User: The target is an aphid MD-2-related lipid-recognition domain-containing protein.

Target sequence: MILFWIILGLLSLSESQKSFLPNLPAGEYRIVYDAVYNCKYSKNNLVEVNLYFSKKSNNMTEVKGNFTLHIPVDDDLNLEVNFSSWSLRGGWVKNSFVQNFDKMCTNLKMLAGKAWSPFVEAFHVPTNKCPIPKGTYTTKGIDVRVVDGNNFPKVFFYGKYKLEMKIKFKNNTLVGCEALEIRVVRPWELPNF

Starting binder: EEEIEIDEEDEEELLELEAVQKIIKEEAKNFPNPFIAKFFMRLFRRLFKRKLEDFLARIAERR

Structure prediction before any mutation:
Amino acid sequence: MILFWIILGLLSLSESQKSFLPNLPAGEYRIVYDAVYNCKYSKNNLVEVNLYFSKKSNNMTEVKGNFTLHIPVDDDLNLEVNFSSWSLRGGWVKNSFVQNFDKMCTNLKMLAGKAWSPFVEAFHVPTNKCPIPKGTYTTKGIDVRVVDGNNFPKVFFYGKYKLEMKIKFKNNTLVGCEALEIRVVRPWELPNF
Amino acid sequence: EEEIEIDEEDEEELLELEAVQKIIKEEAKNFPNPFIAKFFMRLFRRLFKRKLEDFLARIAERR
């Protein structure tokens, strides 16, 4: 009887200890999607992306628009991700982290995890398997929170980030480029819209 | 100028950085496969390094 109450008290103290550090630079997070746009370097893209975010409320953002594949999105494509941080001192810190992926379609599907099927379904893609066939795929809107099942980490560094995603042939020819601006915020923070 | 001033706020931030390293190591256990784990751990190391560099730069500017 007494040991049971002691154990419950110890569990409560453990929870309190975690809350003592509310200013940690990384932890549980929410993503605020600020902007999505074409990279200014790309012209005549074989992968054309015409997406935008629509803010319905403080807690509700949709992605809308279309993408056009003049080539299949498959594993013969490479994806370069350039991850940039915002610095209060100097703005965007270029080339903060650059990662290349071969097998673009398989690796995107792997990162998306359980979010893959809702995304392809919302755009009316005829398959949820790689490759994604040529075509134009349109959504009237999808709540960005339907991707809660992705294989992203459960903790992340809070801050403002830009992801520049270059789609390339294996010979390094650019076929598409899209930029995504996000804020990674603490779960209790209200976003400034 | 060779002196580095560290106040209570700086000491707290250093402790927070140490706590974040522990959180990152714990999160590494949750990745579903080694390719995803390798990618995110490389990203976390880079972001942590940047946070540390910013901290050290702020301290150096107080001189």
């Amino acid at each position: 009887m007494i040991l049971f109450w002691i154990i419950l008290g110890l569990l409560s103290l453990s929870e309190s200890q975690k809350s003592f550090l509310p200013n940690l630079p990384a932890g549980e997070y929410r993503i605020v999607y600020d902007a999505v746009y074409n990279c200014k370097y790309s012209k005549n893209n074989l992968v054309e992306v015409n997406l935008y975010f629509s803010k319905k409320s403080n807690n509700m953002t949709e992605v809308k628009g279309n993408f056009t594949l003049h080539i299949p999105v498959d594993d013969d494509l490479n994806l370069e991700v350039n991850f940039s941080s915002w610095s209060l001192r100097g703005g965007w810190v270029k080339n903060s982290f650059v990662q290349n992926f071969d097998k673009m379609c398989t690796n995107l599907k792997m990162l998306a995890g359980k979010a893959w099927s809702p995304f392809v379904e919302a755009f009316h893609v005829p398959t949820n398997k790689c490759p994604i066939p040529k075509g134009t795929y349109t959504t009237k809107g999808i709540d960005v929170r339907v991707v809660d099942g992705n294989n992203f980490p459960k903790v992340f560094f809070y801050g403002k980030y830009k992801l520049e995603m270059k789609i390339k042939f294996k010979n390094n020819t650019l076929v598409g480029c899209e930029a995504l601006e996000i804020r990674v915020v603490r779960p209790w923070e209200l976003p400034n819209f | 100028e060779e002196e580095i001033e560290i106040d209570e706020e700086d000491e707290e931030e250093l402790l927070e950085l140490e706590a974040v390293q522990k959180i990152i190591k714990e999160e590494a256990k949750n990745f579903p496969n080694p390719f995803i784990a390798k990618f995110f751990m490389r990203l976390f190391r880079r972001l942590f390094k940047r946070k540390l560099e910013d901290f050290l730069a702020r301290i150096a500017e107080r001189r």

All structures and outcomes here are predictions rather than measurements, and real binding may differ.

What does E to D at position 61 of the binder do?

Reply: It is predicted to be tolerated, and the starting binder remains the reference. The shorter side chain, in helix 2, loses a salt bridge to target R89, which suggests that the bridge contributes little.

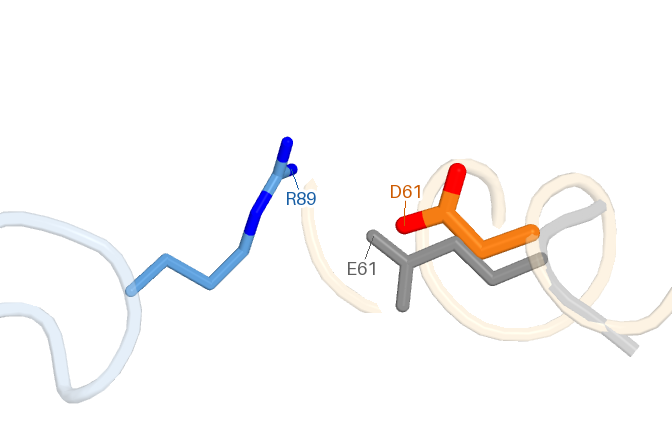
E to D at position 61 beside target R89, with the old side chain gray, the new one orange and the target blue. In every panel, a dashed line is a polar contact in that particular model; the text goes by what most predictions agree on, which may be fewer bonds.

User: And R to M at position 42?

Reply: The mutant ranks about the same and is not kept. In helix 2, methionine still touches target F97 and trades the hydrogen bond to target Q99 for simple contact.

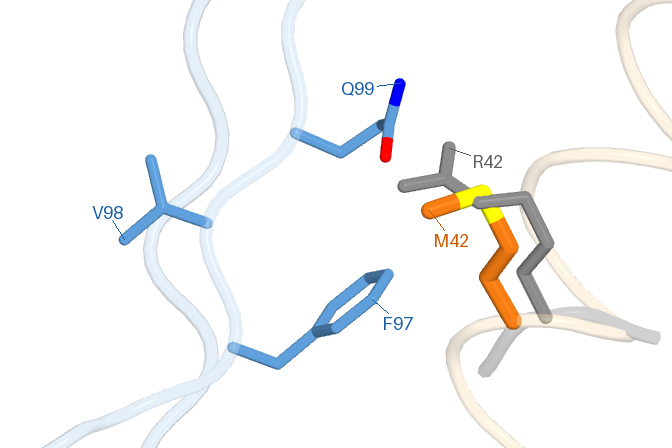
R to M at position 42, with target F97, V98 and Q99.

User: What about F to P at position 44?

Reply: Predicted binding is far weaker. Binder F44 rests against target P153, F156 and F157, whereas the mutant cannot be placed reliably. Proline removes the aromatic ring and probably disrupts helix 2 as well.

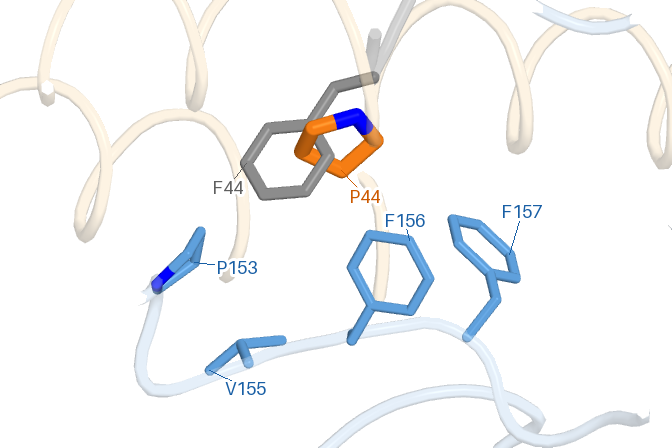
F to P at position 44, with target P153, F156 and F157.

User: L to N at position 47?

Reply: It ranks worse. This helix 2 leucine nestles among target F83, F156, F157 and Y161, while asparagine reaches only F157. A polar amide seems poorly suited to that aromatic pocket.

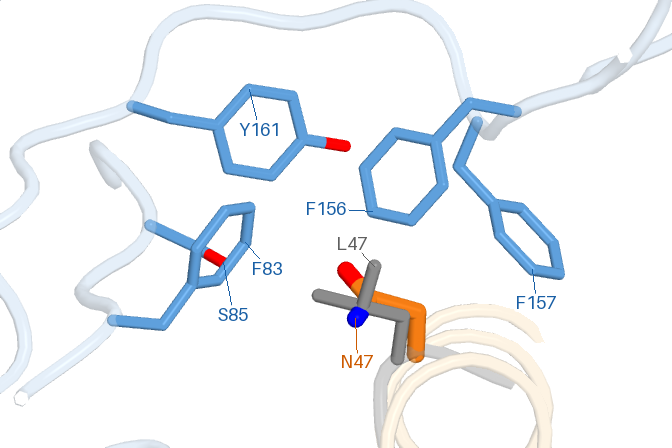
L to N at position 47, with target F83, F156, F157 and Y161.

User: How about V to F at position 20, R to M at 42 and F to L at 44 together?

Reply: By the model, this mutant is far less likely to bind. It has no dependable pose to inspect. In the reference, V20 in helix 1 meets target P25, A26 and F157. Since M42 is tolerated alone, crowding at position 20 or losing the ring at 44 is the likelier cause.

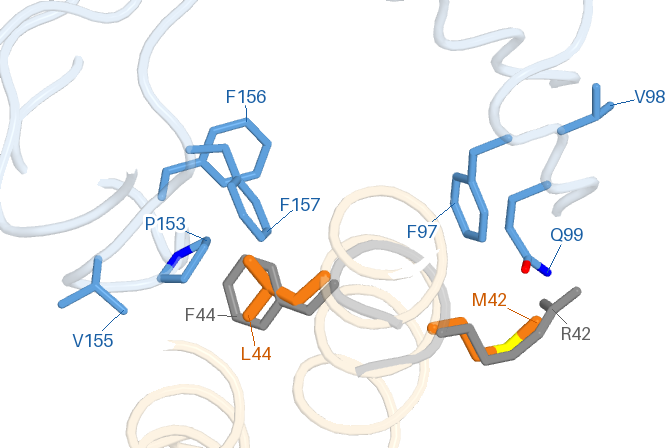
F to L at position 44 and R to M at 42, with target F97, Q99, P153 and F156.

User: F to I at position 39?

Reply: This ranks better and becomes the reference. Isoleucine, in helix 2, touches target F97, Q99 and F101 just as phenylalanine does. Elsewhere, binder R50 gains target V93 and binder R46 loses target F97. The smaller side chain may fit more comfortably, but the contacts offer no clear explanation.

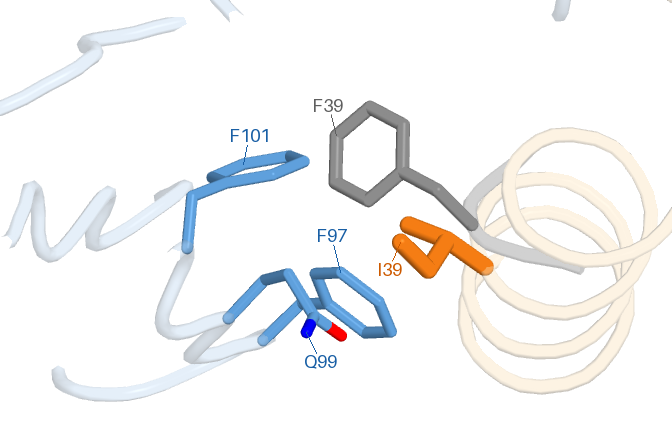
F to I at position 39, with target F97, Q99 and F101.

User: E to Q at position 18?

Reply: Predicted binding is essentially unchanged, so the reference stands. Neither side chain at this helix 1 position makes lasting contact with the target.

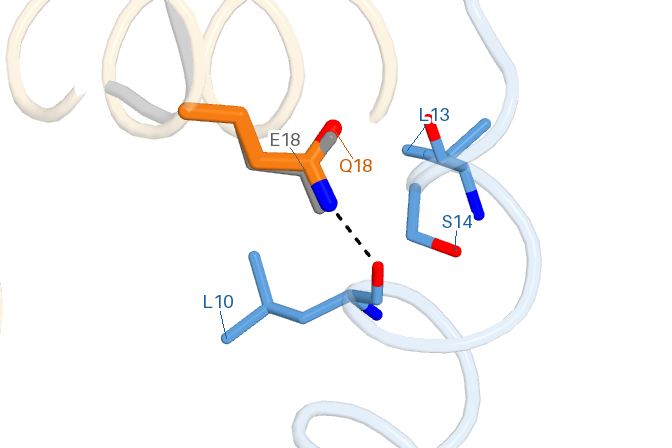
E to Q at position 18, with the old binder overlaid on the new pose and target L10, L13 and S14 drawn.

User: What happens with I to G at position 23, F to T at 48 and R to M at 50?

Reply: The modelled interaction gets weaker. Glycine in helix 1 gives up target V155, and threonine in helix 2 only grazes target F157. Binder M50 keeps target V93 and adds S85, but that apparently cannot offset the lost hydrophobic surface.

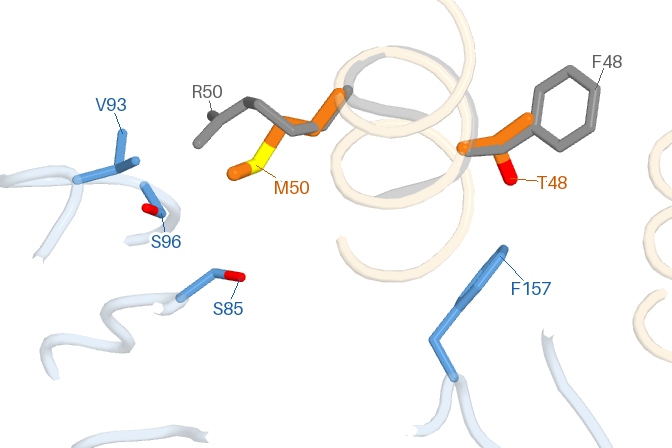
R to M at position 50 and F to T at 48, with target S85, V93 and F157.

User: And E to S at position 27, I to L at 39 and E to K at 61?

Reply: The combination is predicted to be damaging. Binder E27, in helix 1, lies along target P153, K154 and V155 and hydrogen-bonds to the K154 backbone, while serine merely brushes V155. Binder L39 keeps the same partners, and K61 loses the bridge to target R89. That bridge seems dispensable from the D61 mutant, making position 27 a plausible cause, though none of these substitutions is isolated.

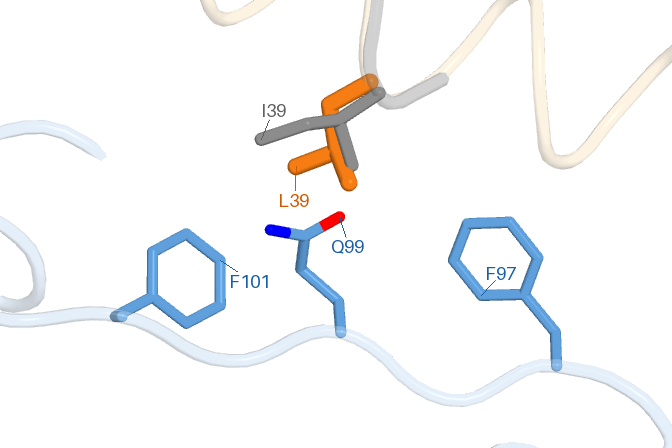
I to L at position 39, with target F97, Q99 and F101.

User: What about I to F at position 24, F to Y at 44 and F to H at 48?

Reply: Predicted binding is stronger, and all three enter the reference. In helix 1, binder F24 keeps target F157 and also reaches A26 and V155. Binder Y44 leaves target F157, retains P153 and F156, and adds a hydrogen bond to the V155 backbone. Binder H48 stays against target F157. Broader coverage of this target loop and the new hydrogen bond may both help, but their effects cannot be separated.

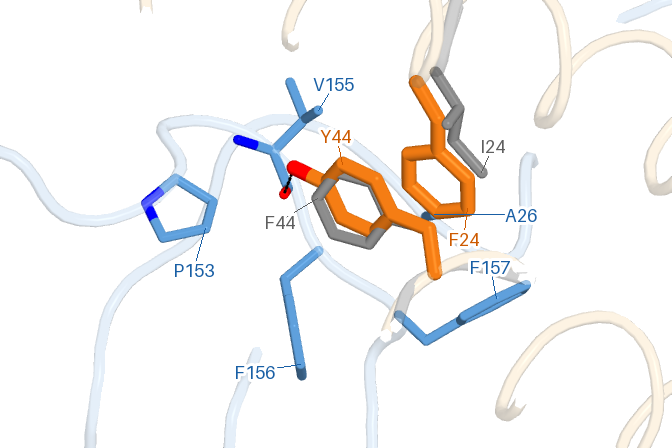
F to Y at position 44 and I to F at 24, with target A26, P153, V155, F156 and F157.

User: E to L at position 27, L to M at 47 and K to V at 51?

Reply: This mutant ranks far worse. Binder L27 touches only target V155 and cannot make the side-chain hydrogen bond to K154. Binder M47 loses target F83 and Y161, while V51 in helix 2 still meets target F157. Losing a polar anchor while loosening the aromatic pocket could explain the drop.

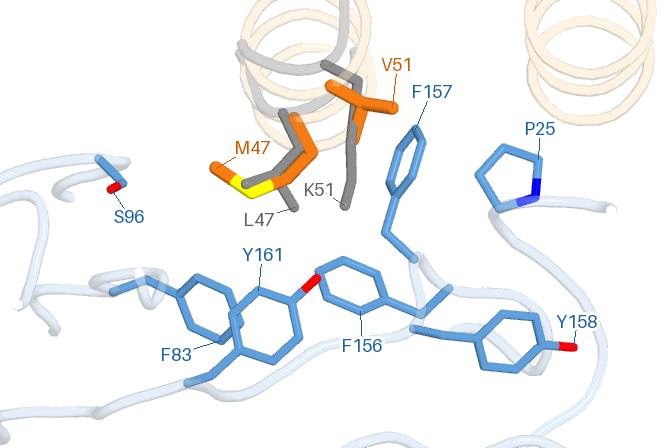
L to M at position 47 and K to V at 51, with target F83, F156, F157 and Y161.

User: F to N at position 24?

Reply: Predicted binding is weaker. Asparagine only skims target A26, V155 and F157, and binder Y44 loses target P153. A new hydrogen bond from binder K51 to the target Y158 backbone apparently does not replace the ring's hydrophobic contact.

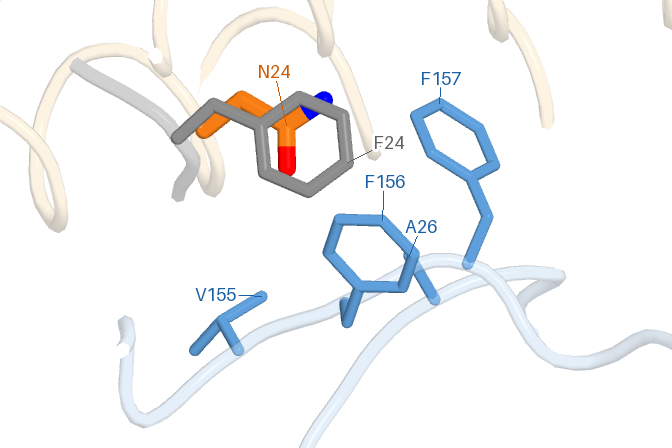
F to N at position 24, with target A26, V155 and F157.

User: How do R to V at position 42, L to F at 43 and R to L at 46 fare?

Reply: The modelled interaction gets much weaker. These helix 2 substitutions remove the arginines' hydrogen bonds to target Q99 and the S96 backbone. Binder F43 keeps target F83, F97 and F156, but binder L47 loses target F83 and Y161, perhaps because the larger ring crowds it out.

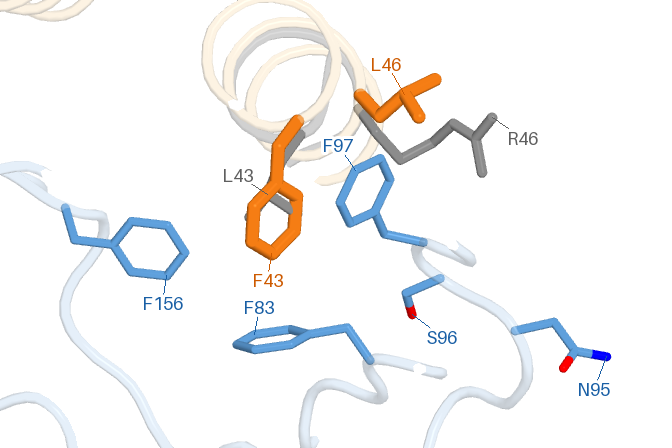
L to F at position 43 and R to L at 46, with target F83, S96, F97 and F156.

User: I to Y at position 23, H to Q at 48 and R to T at 50?

Reply: By the model, it is less likely to bind. Binder Y23 meets target L24 instead of V155, and binder E27 also loses V155. Binder Q48 retains target F157, but T50 hardly reaches target S85 and V93. Uncovering V155 may be part of the cost.

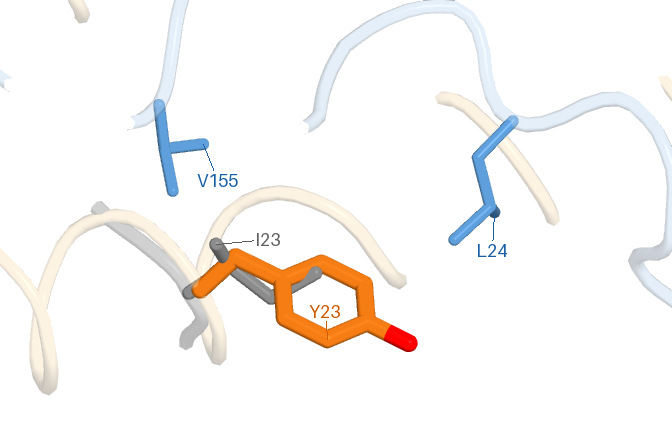
I to Y at position 23, with target L24 and V155.

User: L to F at position 47?

Reply: The substitution is predicted to be advantageous and joins the reference. Phenylalanine keeps target F83, F156, F157 and Y161 and adds S96. A large nonpolar ring probably fills this aromatic pocket more fully, consistent with asparagine ranking worse here.

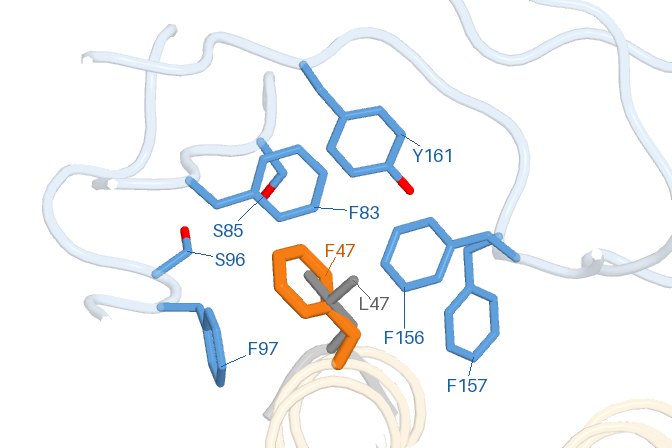
L to F at position 47, with target F83, S96, F156, F157 and Y161.

User: L to M at position 43?

Reply: It ranks level with the reference, which keeps L43. Methionine preserves contact with target F83, F97 and F156 and adds P153, so a flexible hydrophobic chain appears to serve equally well.

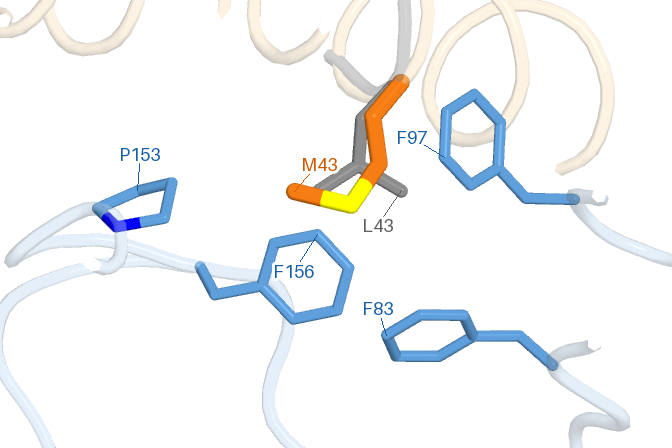
L to M at position 43, with target F83, F97, P153 and F156.

User: And E to N at position 16, L to M at 43 and R to S at 46?

Reply: Together they are predicted to be tolerated, leaving the reference as it is. Binder N16, in helix 1, still touches target L24, and M43 behaves as before. Binder S46 loses target F97 but keeps the hydrogen bond to the target S96 backbone, which may matter more than arginine's length or charge.

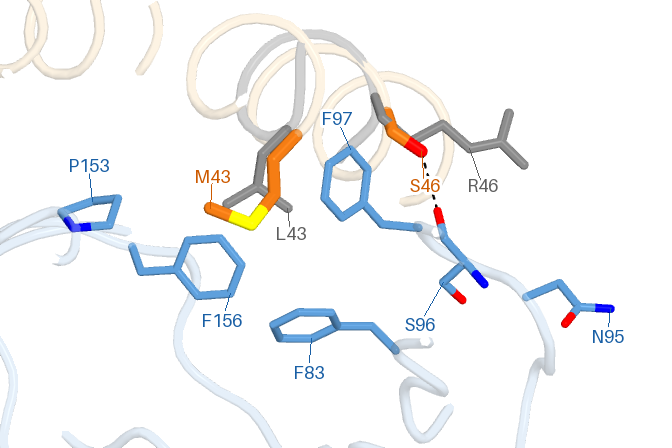
L to M at position 43 and R to S at 46, with target F83, S96, F97 and F156.

User: F to G at position 24?

Reply: The mutant ranks worse. Glycine loses the ring's contacts with target A26, V155, F156 and F157, and binder Y44 again slips from target P153. As with asparagine, missing hydrophobic bulk is the likely reason, and glycine may also loosen helix 1.

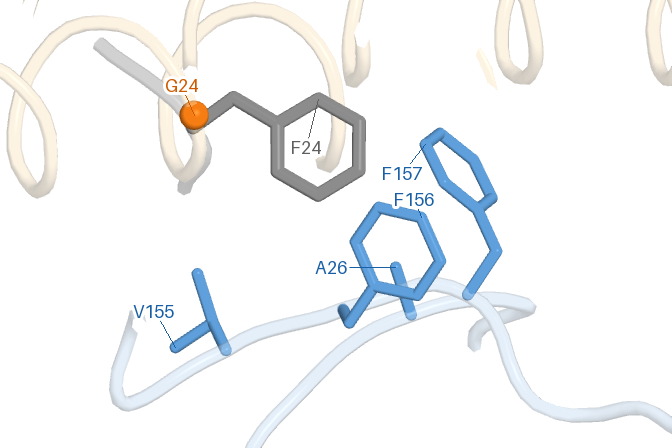
F to G at position 24, with target A26, V155, F156 and F157.

User: Which design ranks best overall, and what does this target want?

Reply: The best carries I to F at position 24, F to I at 39, F to Y at 44, L to F at 47 and F to H at 48. It ranks far better than the start, with a confidently predicted interface.

Final binder: EEEIEIDEEDEEELLELEAVQKIFKEEAKNFPNPFIAKIFMRLYRRFHKRKLEDFLARIAERR

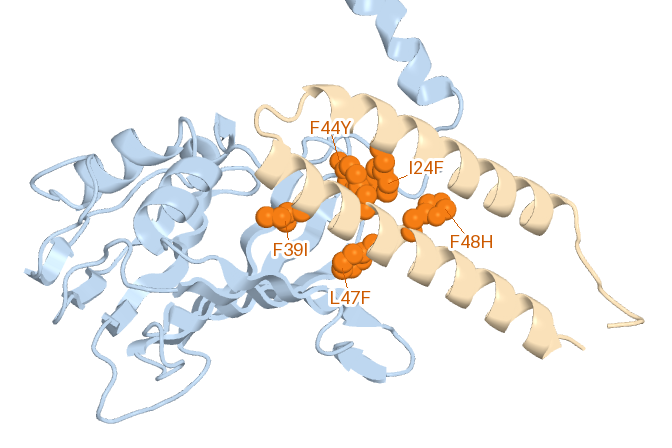
The final complex, with the target pale blue, the binder pale orange and the substituted side chains as orange spheres.

The predictions favor hydrophobic coverage of the target loop from P153 to F157 and the neighbouring aromatic strand residues. On the binder, that means phenylalanine at 47, a large nonpolar side chain at 24, isoleucine over phenylalanine at 39, and leucine or methionine at 43. They also favor hydrogen bonds to the target backbone, from glutamate at 27, tyrosine at 44 and arginine or serine at 46, though that evidence comes from combined substitutions. Binder positions 18 and 61 look more permissive, and 42 accepts methionine.

They disfavor proline at 44, asparagine at 24 or 47, and glycine at 24. Combinations that uncover target V155, or pull binder position 47 away from target F83 and Y161, also weaken predicted binding.